# Side-chain choices for a nanobody against a NusG-like protein

The target is a NusG-like N-terminal domain-containing protein from Methylobacterium, or possibly one domain of it. Its binding site spans helices, strands and loops, mixing charged side chains with nonpolar patches.

Target sequence: MAQAAGEPNPVRWHAAVTNPGCELSVRDAMARRGVDTVLPMLRFWRVQNRKRIVAERPLMARVVLFGLDPSTQNVAGIYGLERIVRGASDRWAVLNQGEVQDLRMRILRGEFDATLRDSHPYIEVPPLIRHLVAIGALPYSATCTHSAAKRLGLKFKEVA

Starting nanobody (VHH) sequence: EVQLVESGGGLVQPGGSLTLSCAASGSSIRFYEMAWYRQAPGKKRELVAGISNTGNPYYMDSVKGRFTISRDNAKNSVYLQMNSLRAEDTAVYYCAAQHVSETFKHYWGQGTLVTVSS

Here is the predicted structure of the unmutated complex.
Amino acid sequence: MAQAAGEPNPVRWHAAVTNPGCELSVRDAMARRGVDTVLPMLRFWRVQNRKRIVAERPLMARVVLFGLDPSTQNVAGIYGLERIVRGASDRWAVLNQGEVQDLRMRILRGEFDATLRDSHPYIEVPPLIRHLVAIGALPYSATCTHSAAKRLGLKFKEVA
Amino acid sequence: EVQLVESGGGLVQPGGSLTLSCAASGSSIRFYEMAWYRQAPGKKRELVAGISNTGNPYYMDSVKGRFTISRDNAKNSVYLQMNSLRAEDTAVYYCAAQHVSETFKHYWGQGTLVTVSS
């Protein structure tokens, strides 16, 4: 279906849990089906053999957010997709669209790219990530625990 | 690799309207997230609006309700309709593209100047 220019899309947002290491491949498979996706990546410096290299990893281990119109789209049969997060009614949990868009805008502004900084500012954990942890969709340990992510102040280093 | 050329900038009075266009070449924008950024003199470049490769638009609060981003994959183009313009919207506007499979690589246009002045 050709996309309509400028019109609101009646998509619902959900969280997919992937097999370990499959976040990118699942995101790519969803994109090939025309399903909208959000997969925040953390980019940071890492020292290897006395040399700085750029490293990247998912900000949320094993989680890919996706938006689809359930009347015309599905994610069935994607390799590496383990399950869809479900709510109290045993239906797919629906994420707050404004919080998803907040996260998307933060990604575009480079908030998760530590290589853009020469200092270590605290940043607020995005509301959607806090919500995913609070509802059990993203366990506390599934957030990035790499030292560069901790220096970004995510989850454990919040400052109001 | 995609190349982007913006057009449609100019001088406009407060309250006026203007449409910016971004023509892409070198690759189809079908698998690209597209965005408009702006940079006022002496300020950092800031995101204005974006639109996913599937057509889902999003806006910064300062422009929500006044600006509309759209894409036309058949014309390989992205547009920014700007209404109810204010002096603070004065900036060089840049089109940007990011392939859905490449998280940190942006392709940028050269920019088009928008001046909002009495």
């Amino acid at each position: 279906m050709a996309q309509a220019a400028g019109e609101p899309n009646p998509v619902r947002w959900h969280a997919a849990v992937t097999n370990p290491g499959c976040e990118l491949s699942v995101r790519d498979a969803m994109a090939r089906r025309g399903v909208d996706t959000v997969l925040p990546m953390l980019r940071f410096w890492r020292v290897q053999n006395r040399k700085r290299i750029v490293a990247e990893r998912p900000l949320m281990a094993r989680v890919v957010l996706f938006g689809l119109d359930p009347s015309t789209q599905n994610v069935a049969g994607i390799y590496g997709l383990e399950r869809i997060v479900r709510g109290a009614s045993d239906r797919w949990a629906v994420l707050n669209q404004g919080e998803v868009q907040d996260l998307r805008m933060r990604i575009l502004r480079g908030e998760f790219d530590a290589t853009l900084r020469d200092s270590h500012p605290y940043i607020e954990v995005p509301p959607l990530i806090r919500h995913l942890v609070a509802i059990g969709a993203l366990p506390y340990s599934a957030t990035c625990t790499h030292s560069a992510a901790k220096r970004l102040g995510l989850k454990f280093k919040e400052v109001a | 690799e995609v190349q982007l050329v913006e057009s449609g900038g100019g001088l406009v009075q407060p309250g006026g309207s203007l449409t910016l266009s971004c023509a892409a070449s070198g690759s189809s924008i079908r698998f690209y997230e597209m965005a408009w950024y702006r940079q006022a003199p002496g300020k950092k470049r800031e995101l204005v609006a974006g639109i996913s490769n599937t057509g889902n638009p999003y806006y910064m609060d300062s422009v929500k309700g006044r600006f509309t981003i759209s894409r036309d994959n058949a014309k390989n183009s992205v547009y920014l309709q700007m209404n109810s313009l204010r002096a603070e919207d004065t900036a060089v506007y840049y089109c940007a593209a990011q392939h859905v499979s490449e998280t940190f690589k942006h392709y940028w246009g050269q920019g088009t100047l928008v001046t909002v002045s009495s």

Both chains are numbered sequentially, without an antibody numbering scheme. Every structure and outcome here comes from computation rather than measurement. Each variant is made from, and compared with, the best design so far, called the reference.

## CDR2 and the CDR3 aromatic site

Does N53H in CDR2 do anything to binding at all? Yes, it is predicted to strengthen it greatly. Asparagine has no steady partner, whereas the histidine ring rests against target A31, probably filling spare room. In CDR3, V100 also gains contact with target A31, and S101 adds a backbone hydrogen bond to target R27. This variant becomes the reference.

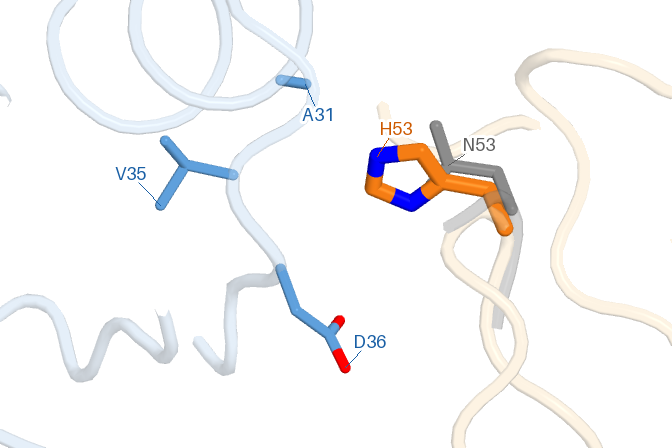
N53H beside target A31, V35 and D36, with the old side chain gray, the new one orange and target residues blue. These views use one predicted model apiece and draw its polar contacts as dashes; the text follows the consensus of the predictions, so the two can differ.

Which way does F104V in CDR3 shift affinity? Downward; predicted affinity drops sharply. The phenylalanine lies against target M41, R43, E56 and D113, and valine is probably too short to span that surface. The variant has no reliable modelled pose.

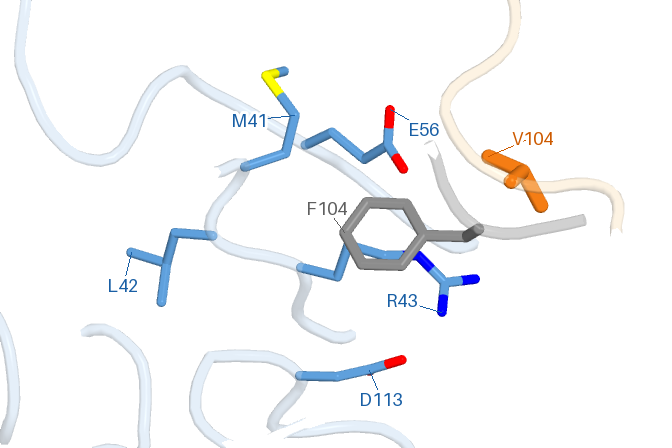
F104V with target M41, L42, R43, E56 and D113.

Is N56M in CDR2, together with F104Y, enhancing, neutral or detrimental? Strongly detrimental, by prediction. Methionine gives up the amide that hydrogen-bonds to target D36, while tyrosine adds a hydroxyl to the ring beside target M41. The binder cannot be placed with confidence, and this pair alone does not separate the two effects.

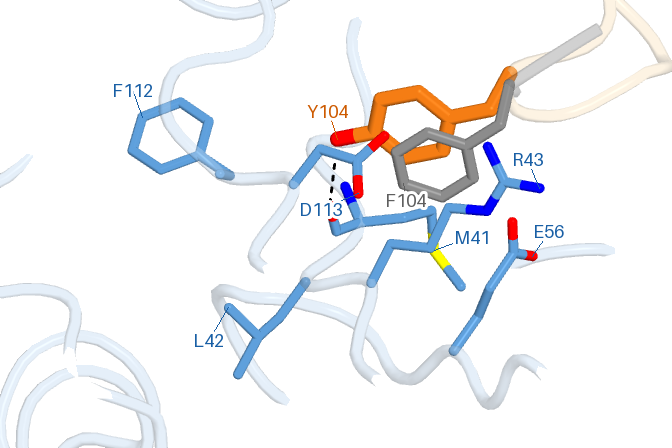
F104Y near target M41, R43, E56, F112 and D113.

Is the variant with S52N and Y58R, both in CDR2, a stronger or weaker binder than the reference? It is predicted to be much weaker. In the reference, S52 hydrogen-bonds to target D36, and Y58 covers target Q101, R104, M105 and L108. Arginine near target R104 may be repelled, or asparagine may crowd the aspartate, but there is no trustworthy pose to check.

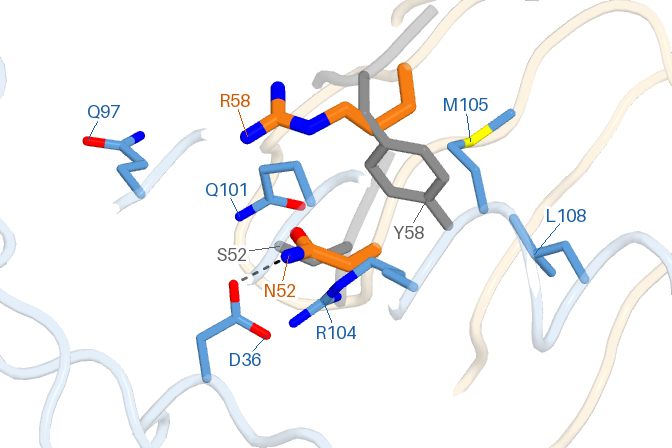
Y58R and S52N with target D36, Q101, R104, M105 and L108.

Does F31D in CDR1, combined with F104L, strengthen or weaken the complex? It weakens the modelled complex severely, leaving its arrangement uncertain. Binder F31 only grazes target A31 and R32, while F104 has broad contact around target M41 and R43. Leucine may be a poor substitute for a flat ring, though the new charge could also contribute.

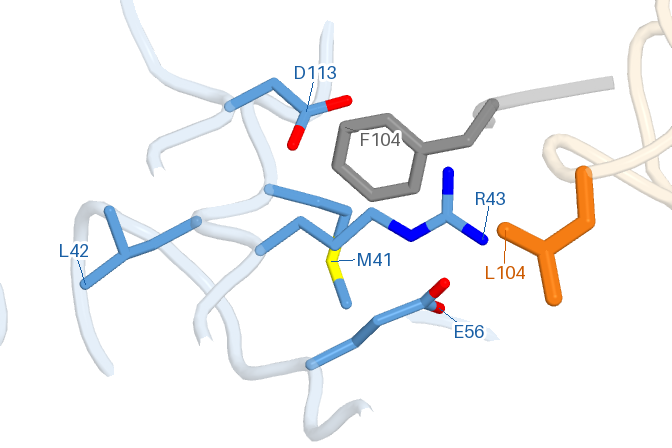
F104L, laid onto the reference pose, with target M41, R43, E56 and D113.

Do S52K and F104K together affect binding? Yes, predicted binding is far weaker. Long, positive side chains replace both the small hydroxyl that bonds to target D36 and the ring beside target R43. Nearby target acids apparently do not compensate, although no dependable pose emerges and neither edit is isolated.

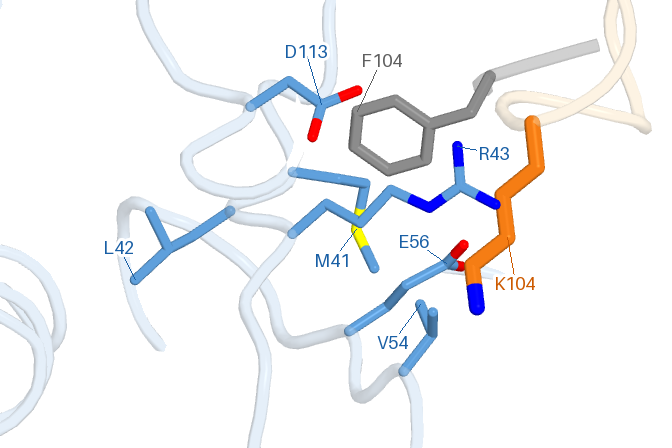
F104K, overlaid on the reference pose, with target M41, R43, E56 and D113.

## Around target R27 to D36

In which direction does H53R move affinity? Steeply downward, according to the prediction. Arginine keeps the contact with target A31 and adds a hydrogen bond to the backbone of target V35. However, binder L47 loses target M105 and binder T54 loses target G34, suggesting that the longer side chain is accommodated at the cost of fit elsewhere.

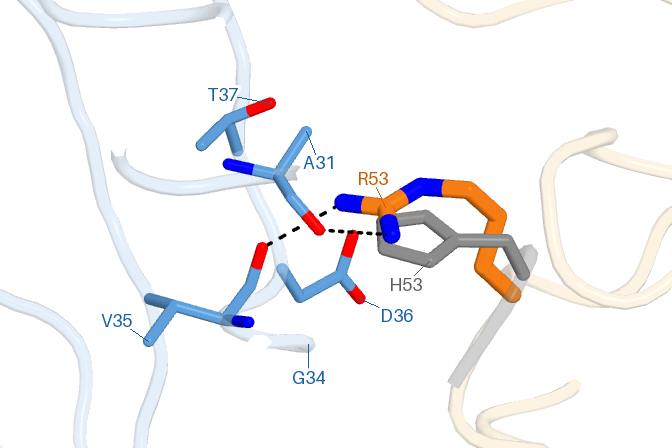
H53R with target A31, G34, V35, D36 and T37.

How should T54V in CDR2 with T103S in CDR3 be classed? As enhancing predicted affinity. Valine meets target G34 and D36 as threonine does, with a methyl in place of the hydroxyl. Serine stays against target M41 and adds a hydrogen bond to target R27, while binder H53 gains one to the backbone of target A31. These bonds may explain the gain, but neither edit can take sole credit. Both are carried forward.

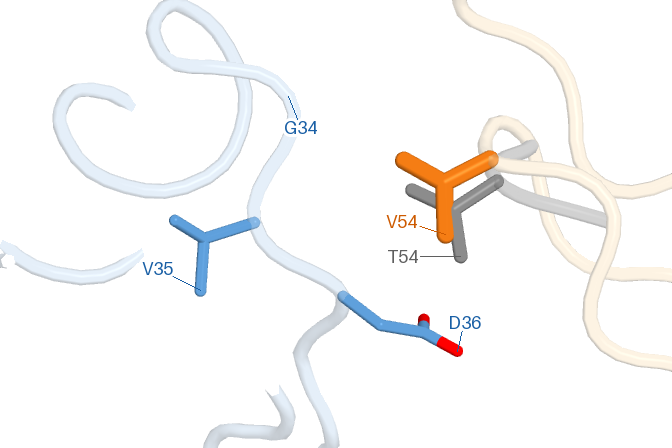
T54V beside target G34, V35 and D36.

Do N56K and V100D make a stronger or weaker binder? A far weaker one is predicted, with no convincing pose. In the reference, N56 lightly brushes target D36 and R104, while V100 touches target A31 and makes a backbone hydrogen bond with target R27. Lysine near an arginine could be unfavorable, as could a carboxylate against alanine.

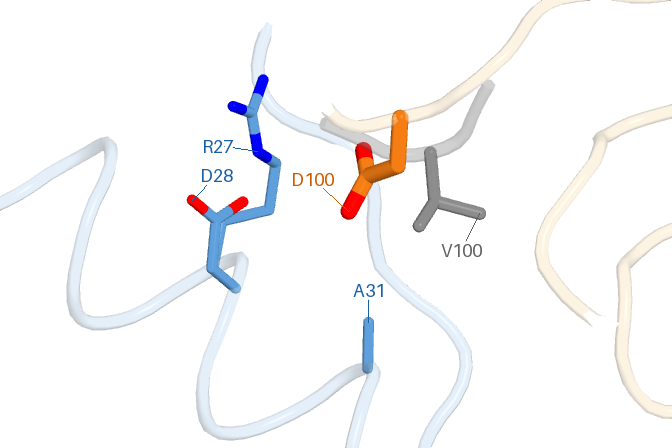
V100D, laid onto the reference pose, with target R27, D28 and A31.

Does S101T in CDR3 strengthen or weaken the complex? Neither, as far as the prediction shows. The backbone hydrogen bond to target R27 persists, and threonine adds contact with target D28 to no clear benefit. The reference keeps serine.

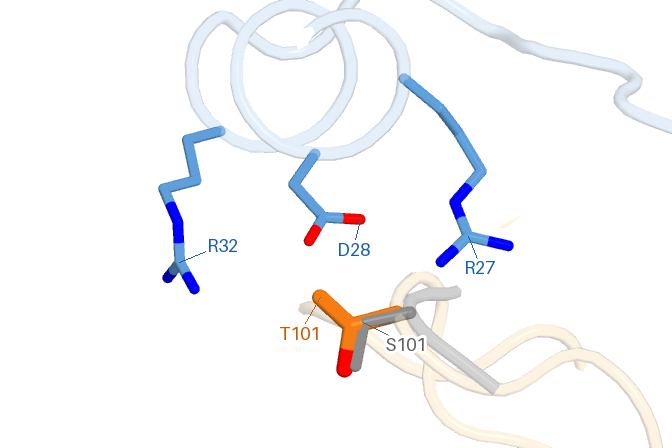
S101T with target R27, D28 and R32.

## The aromatic contacts at binder positions 58 and 104

Does F104Y on its own change binding? Yes, it greatly weakens predicted binding. Tyrosine retains the contacts with target M41, R43, E56 and D113 and adds a hydrogen bond to the M41 backbone, while binder H53 loses its bond to target A31. The contacts hardly explain so large a drop; perhaps the hydroxyl is costly to bury.

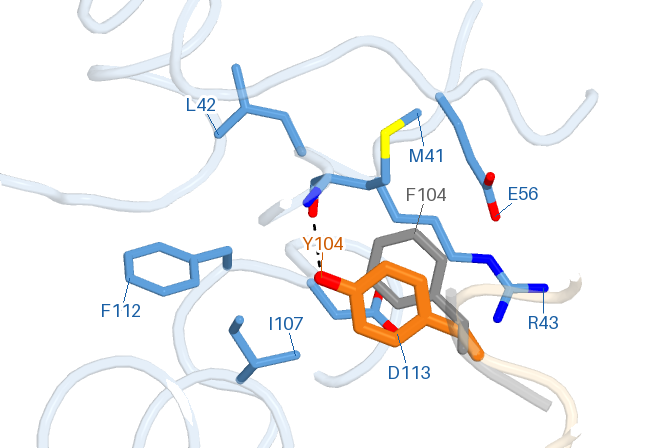
F104Y among target M41, R43, E56, I107, F112 and D113.

Which way does affinity go with Y58F in CDR2 and Q98K in CDR3? Upward; it is expected to rise. Phenylalanine covers the same target residues as tyrosine, Q101, R104, M105 and L108, so the hydroxyl seems dispensable. Lysine skims target L108, as glutamine does, and also I107, while framework M60 gains contact with target R109. The edits' separate shares are unknown, and both enter the reference.

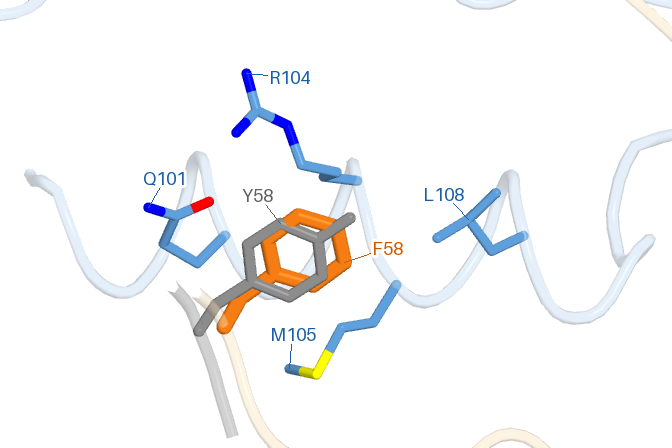
Y58F with target Q101, R104, M105 and L108.

Are F31I and F104S together enhancing, neutral or detrimental? Highly detrimental to computed affinity. Isoleucine gives up the faint contact with target A31 and R32. Serine hydrogen-bonds to target R43 and D113, which probably cannot replace the ring's packing. The pose also shifts: binder H53 loses its bond to target A31, V100 leaves that alanine, and M60 parts from target R109.

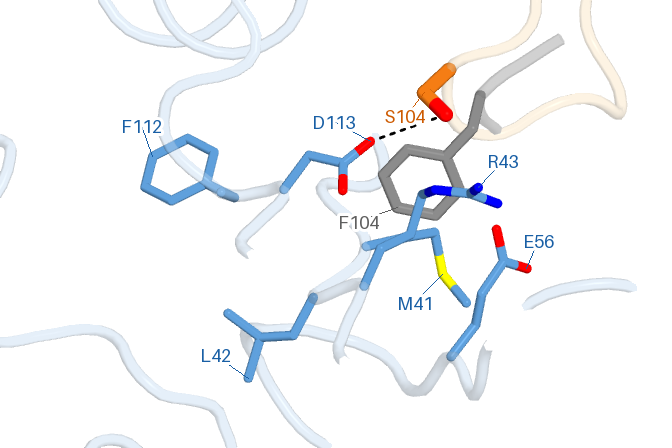
F104S with target M41, L42, R43, E56 and D113.

Is the F104M variant stronger or weaker than the reference? Weaker, by prediction. Phenylalanine reaches target M41, L42, R43, E56 and D113, but methionine keeps only R43, and binder M60 loses target R109. New hydrogen bonds from binder S101 to target D28 and binder S103 to target E56 do not make up the difference. Nonpolar character alone appears insufficient here.

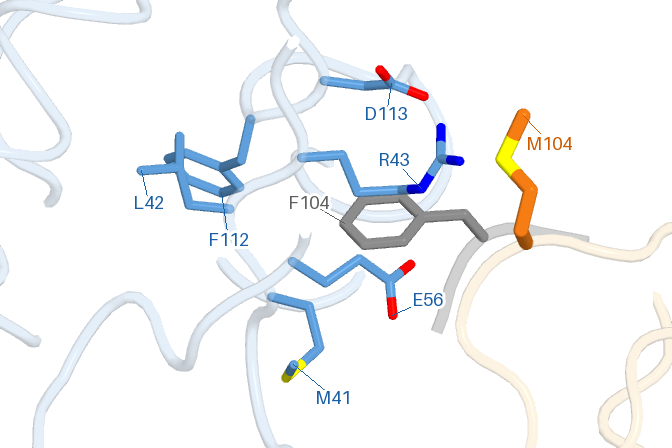
F104M beside target M41, L42, R43, E56 and D113.

## Target D28, R32 and D36

Does S101T strengthen or weaken the complex in this newer background? Again neither; predicted binding is about level. Threonine preserves the backbone bond to target R27 and leans on target D28, so its extra methyl seems merely tolerated. The edit is not kept.

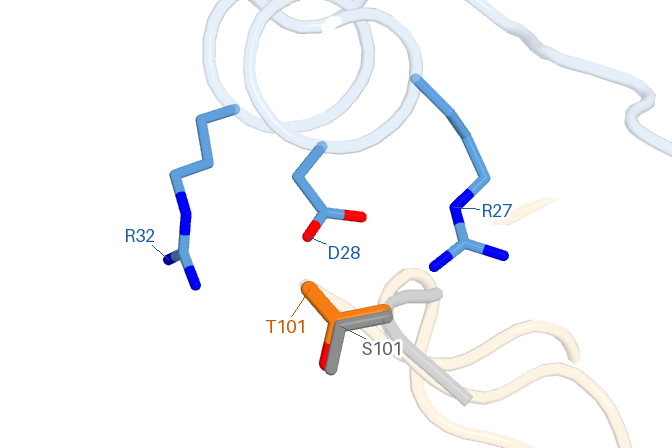
S101T near target R27, D28 and R32.

Does F31W do anything to binding? Not really; it is predicted to be neutral. Tryptophan settles against target R32, where phenylalanine only brushes target A31 and R32. This contact may be too peripheral to matter, and the reference is unchanged.

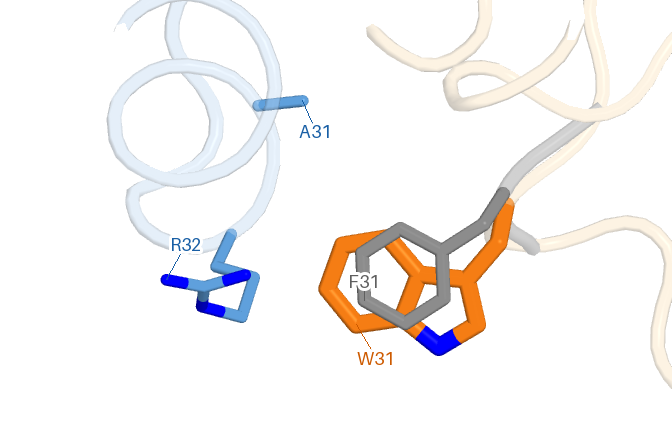
F31W with target A31 and R32.

In which direction does S52G shift affinity? Downward; modelled affinity falls. Glycine has no hydroxyl to bond with target D36, and neighboring binder H53 loses its bond to the backbone of target A31. Serine may both grip the aspartate and steady CDR2, and it stays.

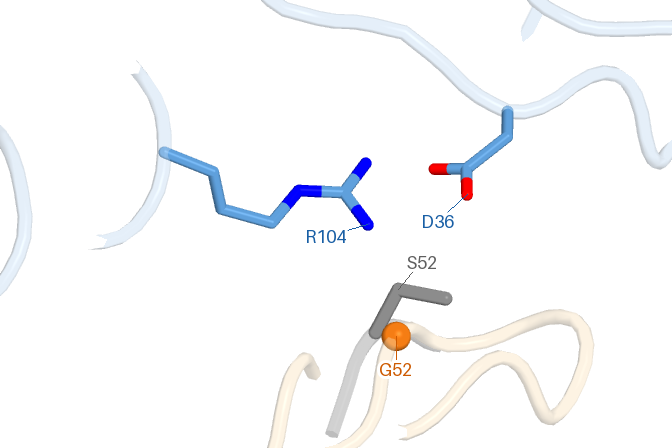
S52G with target D36 and R104.

## The whole interface

The best design carries N53H, T54V, Y58F, Q98K and T103S. It ranks far above the start in predicted binding, and its interface is modelled with confidence.

Its sequence: EVQLVESGGGLVQPGGSLTLSCAASGSSIRFYEMAWYRQAPGKKRELVAGISHVGNPFYMDSVKGRFTISRDNAKNSVYLQMNSLRAEDTAVYYCAAKHVSESFKHYWGQGTLVTVSS

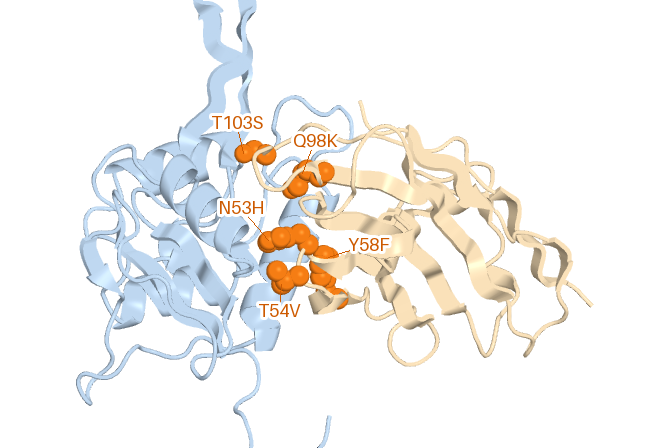
The whole final complex, with the target pale blue, the binder pale orange and side chains that differ from the start as orange spheres.

What does this target want from a binder? The predictions favor phenylalanine at binder position 104, spread across target M41, L42, R43, E56 and D113. Valine, methionine and even tyrosine each do worse alone. In CDR2, they favor serine at 52 to bond with target D36, and histidine at 53 against target A31, ahead of asparagine or arginine.

Nonpolar V54 and F58 also suit the binder, though their support comes from pairings with S103 and K98, respectively. Along the target helix that F58 covers, the model retains a salt bridge from binder E33 to target R104, a hydrogen bond from framework Y37 to the backbone of target L108, and packing by framework L47 and M60. None of these supporting residues is varied.

There is room for tryptophan at binder position 31 and threonine at 101. The predictions discourage the paired edits that put charges at 31, 52, 56, 58, 100 or 104, and they give no reason to trade a well-fitting ring for an extra hydrogen bond.